Side-chain choices in a minibinder against an HPt domain

An exposed phenylalanine, with a histidine beside it, marks the binding site on this target, an HPt domain-containing protein from Alphaproteobacteria. The surrounding helices offer a nonpolar patch bordered by acidic side chains.

Target sequence: MIDWERVRELRGEIGADGFAEVVELFLDEVEAVVMTLGSRPARLEEDLHFLKGSAWNIGFRDFGGMCQQGERLAAAGDGGRVDVAAILDCYGESKAVFMGRLTEFTAAA

Starting binder, 66 residues: SEEARAAEHLKRIFLRLAERSGDPEFRRAIEELIRSVDENGVPQAYDVIAKEGIKLYAEYARRKRQ

All structures and effects on binding described here come from computation, not from experiment. Every substitution is in the binder, and each mutant is compared with the baseline, the best design up to that point.

1. Binder R5 forms a salt bridge with target E46, and A61 grazes target I14. What follows from R to Q at position 5 with A to Q at position 61? Prediction: The mutant scores far above the starting design and becomes the baseline. Q5 rests against target E46 without the salt bridge, Q61 reaches target G18, and binder H9 stops packing against target E29. The added reach at position 61 may help, but neither substitution is tested alone.

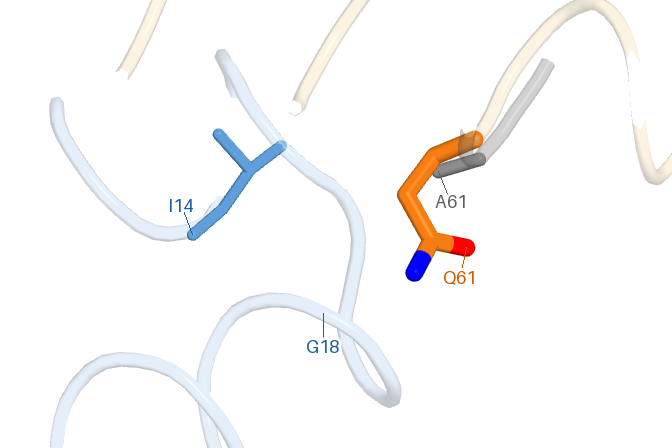
A to Q at position 61 near target I14 and G18, with the old side chain gray, the new one orange and target residues blue. The close-ups each come from a single predicted structure, whose polar contacts are dashed; the text follows the consensus of the predictions, so the two can differ.

2. Binder R16 lies against target L25 and pairs with D28, while R65 brushes target I14 and G15. How do R to V at position 16 and R to M at position 65 fare? Prediction: They are predicted to weaken binding greatly, and no reliable pose emerges. Losing the salt bridge to target D28 is a plausible cause.

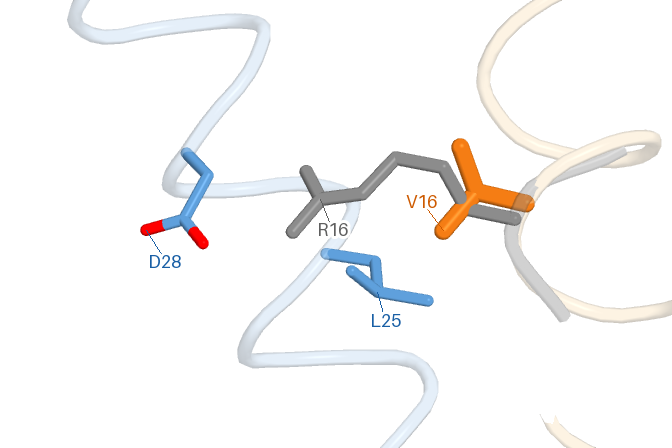
R to V at position 16, beside target L25 and D28.

3. Binder R12 pairs with target E29, and I13 nestles among target L25, F26 and E29. What about R to N at position 12 with I to N at position 13? Prediction: This is a far poorer predicted binder, with an uncertain placement. Polar asparagine probably suits the nonpolar surface under position 13 badly.

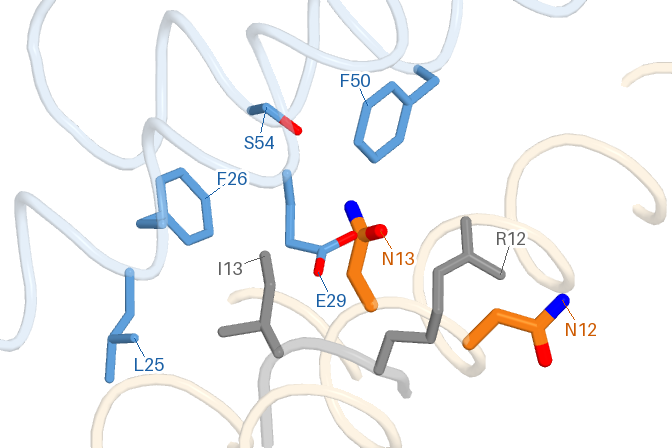
R to N at position 12 and I to N at position 13, near target L25, F26 and E29.

4. Binder H9 hydrogen-bonds to target E29 and touches F50; Y57 covers target I14, G18 and V22 and hydrogen-bonds to E21. What do H to R at position 9 and Y to L at position 57 do? Prediction: The pair scores far below the baseline and cannot be placed confidently. Either ring may supply a fit that its replacement lacks.

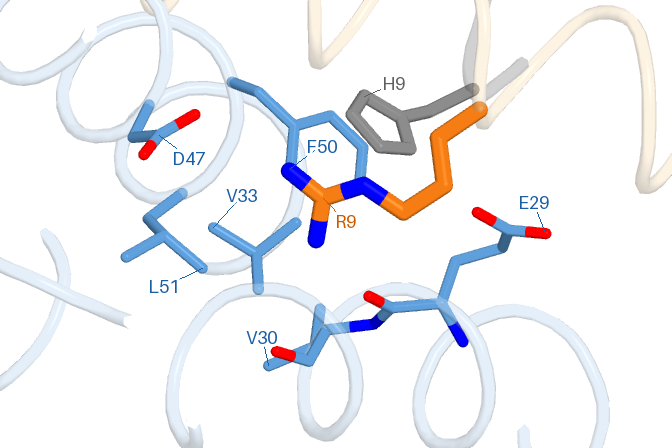
H to R at position 9, overlaid on the baseline pose near target E29 and F50.

5. Binder R12 and R16 form salt bridges with target E29 and D28, respectively. What comes of R to N at position 12 with R to Y at position 16? Prediction: The combination is expected to reduce affinity sharply. Its contacts are uncertain, but removing positive charge opposite an acidic helix could explain the drop.

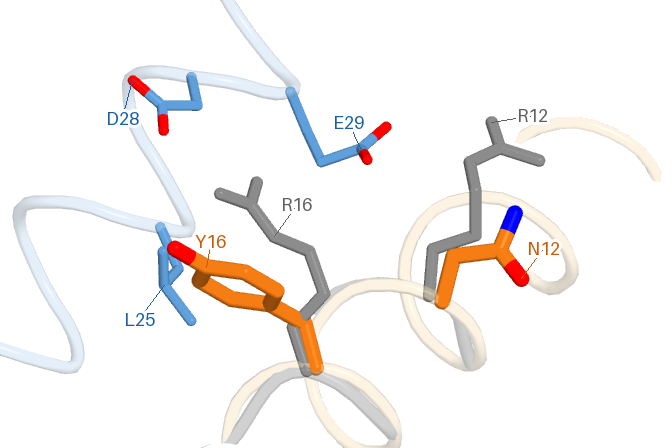
R to N at position 12 and R to Y at position 16, overlaid on the baseline pose near target L25, D28 and E29.

6. Binder Y46 lies on target F50 and G53 and hydrogen-bonds to G53 and S54, while Y57 spans target I14, G18, E21 and V22. What happens with Y to N at position 46 and Y to I at position 57? Prediction: The mutant is predicted to bind far worse, without a dependable pose. As in mutant 4, an aliphatic residue replaces Y57, which casts suspicion on that loss without isolating it.

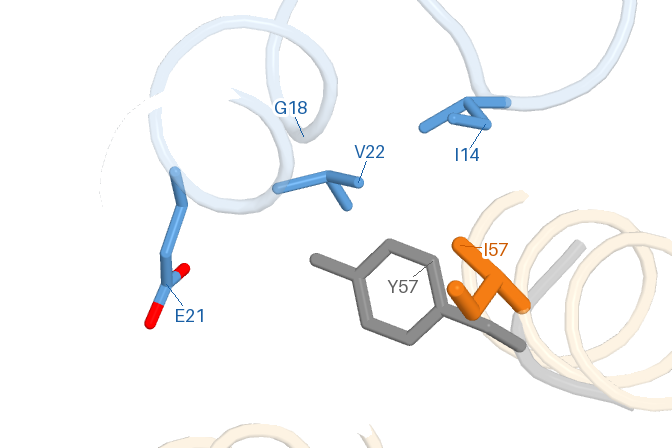
Y to I at position 57, among target I14, G18, E21 and V22.

7. Binder R20 bridges to target E21 and E24 and leans on L25; Y46 meets target F50, G53 and S54. How does R to Y at position 20 with Y to F at position 46 compare? Prediction: It scores far below the baseline, and its geometry is unresolved. The lost arginine charge may be responsible, although a hydroxyl disappears too.

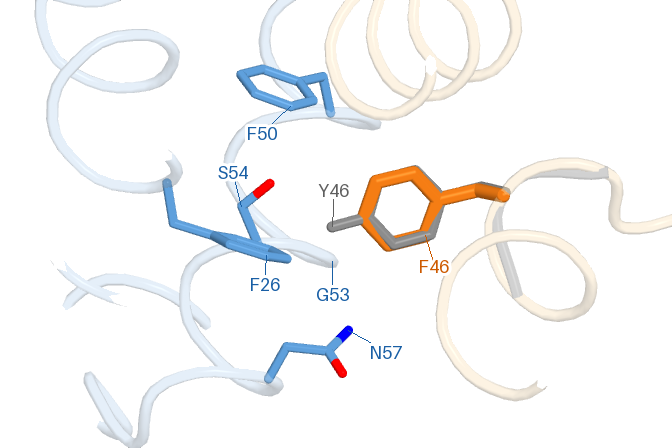
Y to F at position 46, overlaid on the baseline pose near target F50, G53 and S54.

8. Binder L17 touches target E21 and L25, and A58 touches target E13 and I14. What is the effect of L to F at position 17 with A to F at position 58? Prediction: A much poorer predicted binder results, with no trustworthy pose. One or both rings may be too bulky for these close contacts.

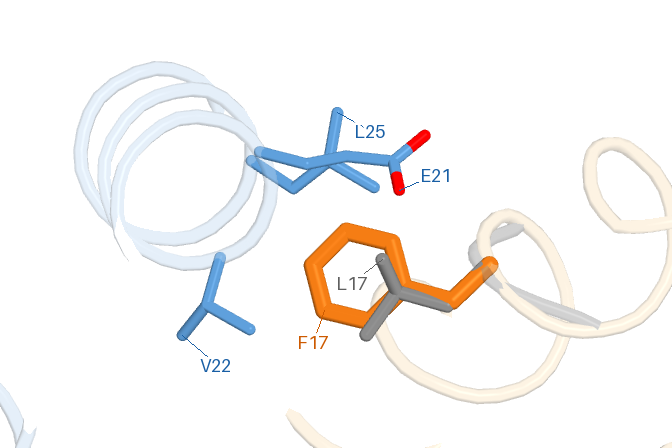
L to F at position 17, overlaid on the baseline pose near target E21, V22 and L25.

9. Binder E2 contacts target E45, E46 and H49, close to the like charge of E45, and Q5 contacts target E46. What about E to P at position 2 with Q to A at position 5? Prediction: These substitutions are predicted to strengthen binding, and both enter the baseline. P2 and A5 keep the same partners. Relief of charge repulsion is a likely contributor, and proline is generally tolerated at the start of a helix.

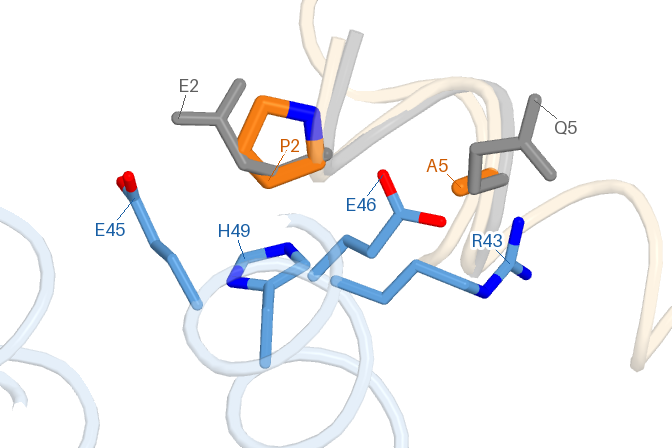
E to P at position 2 and Q to A at position 5, near target E45, E46 and H49.

10. Binder I13 sits against target L25, F26 and E29, and L17 against target E21, V22 and L25. What follows from I to S at position 13 with L to F at position 17? Prediction: The mutant scores far below the baseline and has no convincing pose. Together with mutants 3 and 8, it suggests that this patch prefers medium-sized aliphatic side chains.

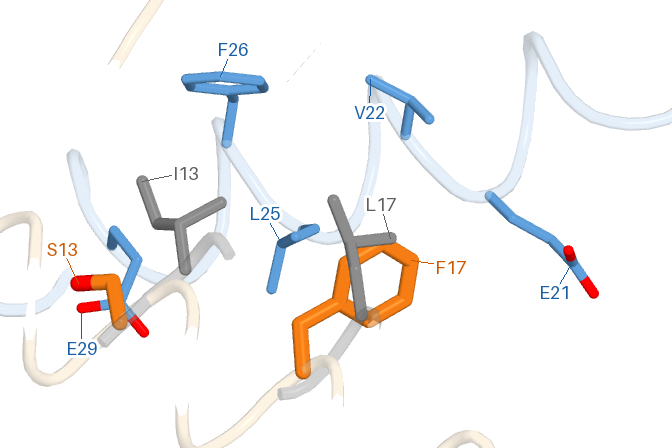
I to S at position 13 and L to F at position 17, facing target V22, L25 and F26.

11. Binder E3 hydrogen-bonds to target H49, and R12 pairs with target E29. How do E to N at position 3 and R to N at position 12 fare? Prediction: They score about level with the baseline, which stays. N3 keeps the hydrogen bond and adds packing against target H49, while N12 only skims target E29. Unless N3 compensates, that salt bridge is dispensable, pointing to positions 13 and 16 in mutants 3 and 5.

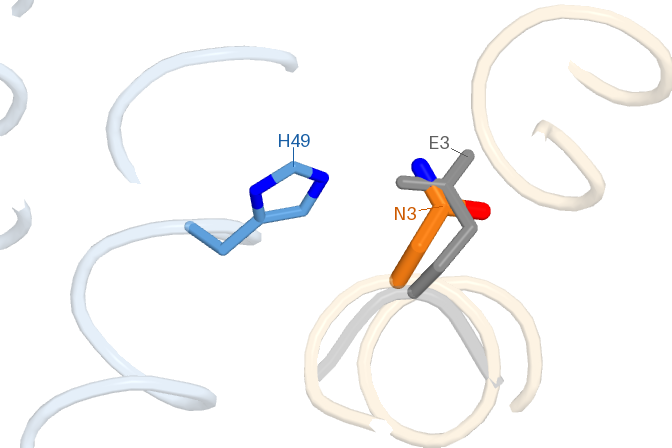
E to N at position 3, beside target H49.

12. Binder E3 bonds to target H49, and Y46 engages target F50, G53 and S54. What do E to S at position 3 and Y to D at position 46 do? Prediction: They are expected to enhance affinity greatly, and this mutant becomes the baseline. S3 hardly reaches target H49, and D46 takes over hydrogen bonding to it. A carboxylate here may suit the histidine better, though S3 could also contribute. The tyrosine's contacts appear replaceable.

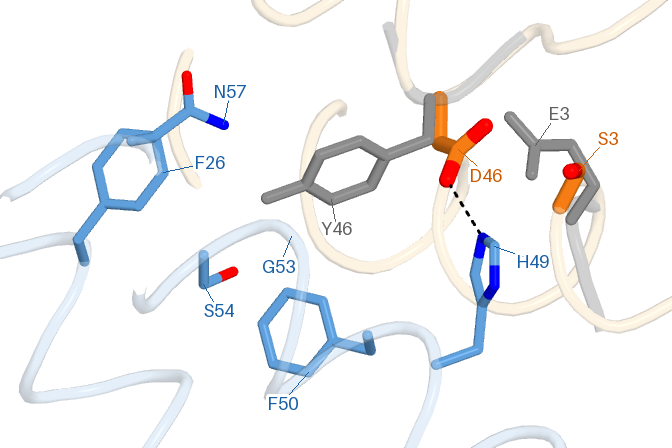
E to S at position 3 and Y to D at position 46, near target H49, F50, G53 and S54.

13. Neither binder K11 nor I34 makes a lasting target contact. What happens with K to R at position 11 and I to F at position 34? Prediction: The mutant is predicted to bind far worse. The new residues also lack steady target contacts. Binder P2 loses target E45, E46 and H49, while R16 and R65 gain salt bridges to target E29 and D17. Direct contacts do not explain this; perhaps phenylalanine shifts the binder's helices.

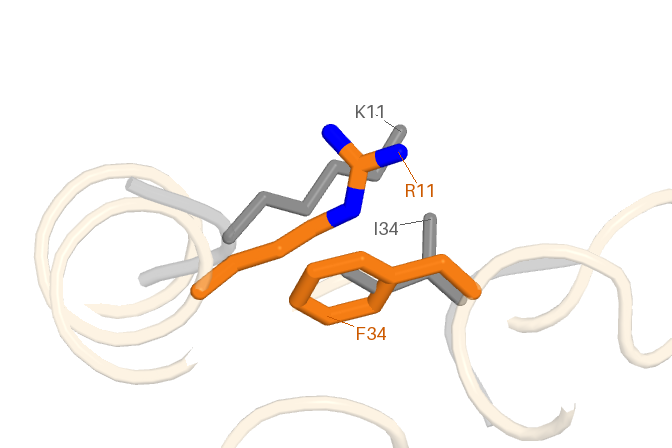
K to R at position 11 and I to F at position 34, with the binders superimposed and no target residue close enough to draw.

14. Binder D46 hydrogen-bonds to target H49, and Q61 rests on target G18. How does D to E at position 46 with Q to M at position 61 compare? Prediction: Predicted binding is essentially unchanged, and the baseline stands. Both contacts persist, although binder Y57 loses its hydrogen bond to target E21. Retaining the charge at 46 and the reach at 61 seems sufficient.

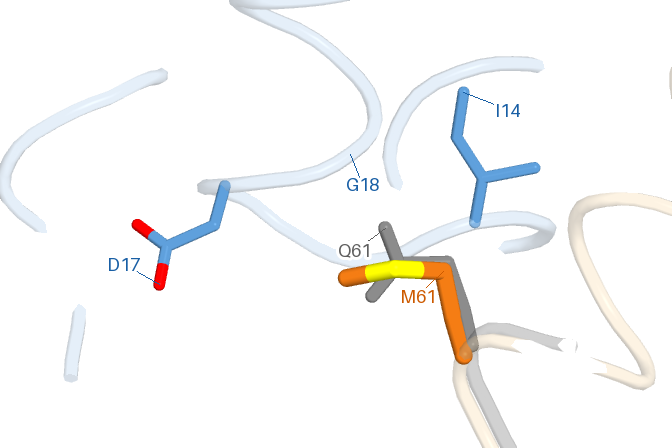
Q to M at position 61, near target I14, D17 and G18.

15. Binder A6 touches target F50, and I13 touches target L25, F26 and E29. What comes of A to Y at position 6 with I to F at position 13? Prediction: This pair is predicted to weaken binding greatly. Y6 adds hydrogen bonds to target G53, S54 and N57, and R16 gains a salt bridge to target E29. However, F13 loses target E29, L10 loses target F26, R16 leaves target L25, and D46 no longer bonds to target H49. The larger rings probably disturb the overall fit.

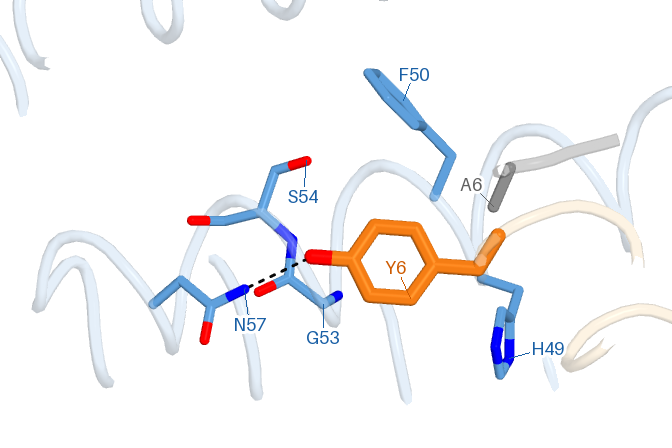
A to Y at position 6, near target F50, G53, S54 and N57.

16. Binder R12 pairs with target E29, and R20 with target E21 and E24. What about R to P at position 12 with R to W at position 20? Prediction: The result scores far below the baseline. P12 scarcely meets target E29, W20 lies on target E21 and L25 without salt bridges, and binder R16 loses its bridge to target D28. Lost charge pairing and a mid-helix proline could both contribute.

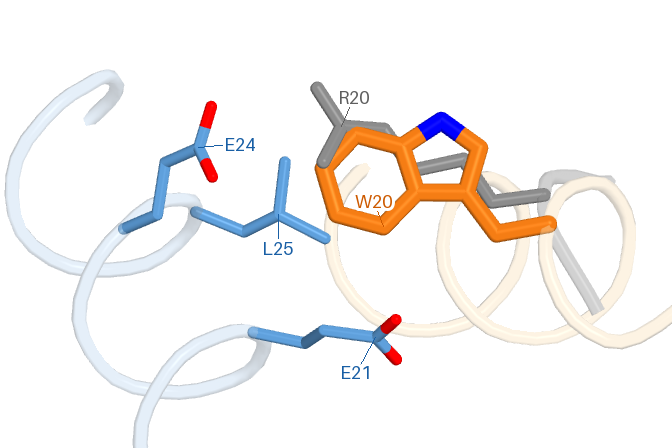
R to W at position 20, beside target E21, E24 and L25.

17. Binder D46 bonds to target H49, and Q61 contacts target G18. What is the effect of D to L at position 46 with Q to S at position 61? Prediction: They are expected to reduce affinity substantially. L46 lies against target H49, F50 and G53 but cannot form the hydrogen bond, S61 merely grazes target I14, and binder P2 loses target H49. Nonpolar packing apparently fails to offset the lost bond, the shorter reach, or both.

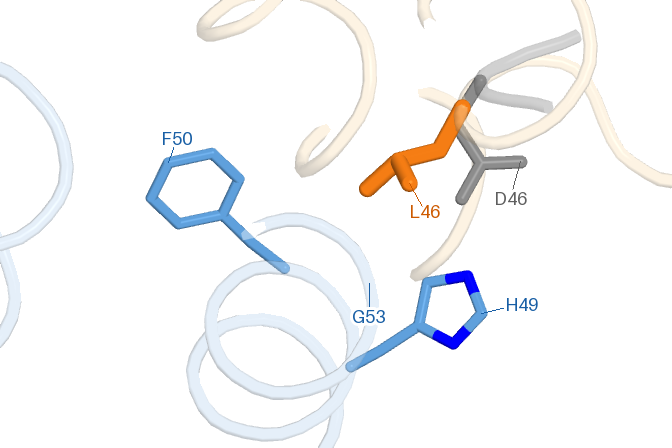
D to L at position 46, near target H49, F50 and G53.

The best design is mutant 12, a far better predicted binder than the start, with a confidently modelled interface. It carries forward P2, S3, A5, D46 and Q61.

Final sequence: SPSAAAAEHLKRIFLRLAERSGDPEFRRAIEELIRSVDENGVPQADDVIAKEGIKLYAEYQRRKRQ

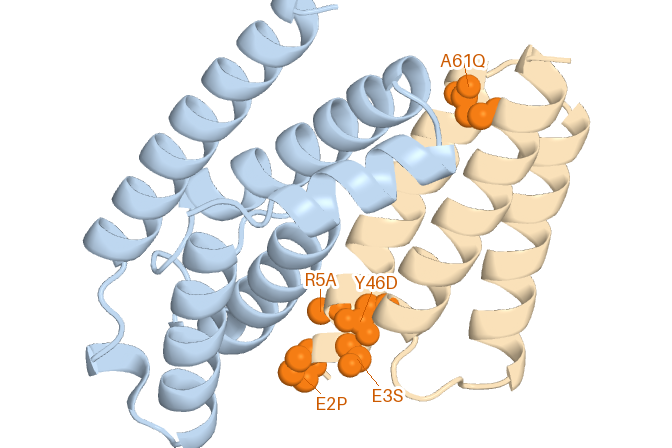
The whole final complex, with the target pale blue, the binder pale orange and side chains that differ from the start as orange spheres.

The predictions favor a first binder helix with aliphatic I13 and L17 over target V22, L25 and F26, supported by A6, H9 and L10 around target F50. They favor arginines at binder positions 16 and 20 for the target's acidic border, while the charge at 12 seems less important. Small uncharged residues suit binder positions 2, 3 and 5.

On the binder's third helix, the predictions favor an acidic residue at 46 facing target H49, tyrosine at 57, alanine at 58, and a side chain at 61 long enough to reach target G18. They disfavor bulky rings at binder positions 6, 13, 17, 34 and 58, polar residues at 13, and proline in mid-helix. Because the substitutions come in pairs, each single-position preference remains an inference.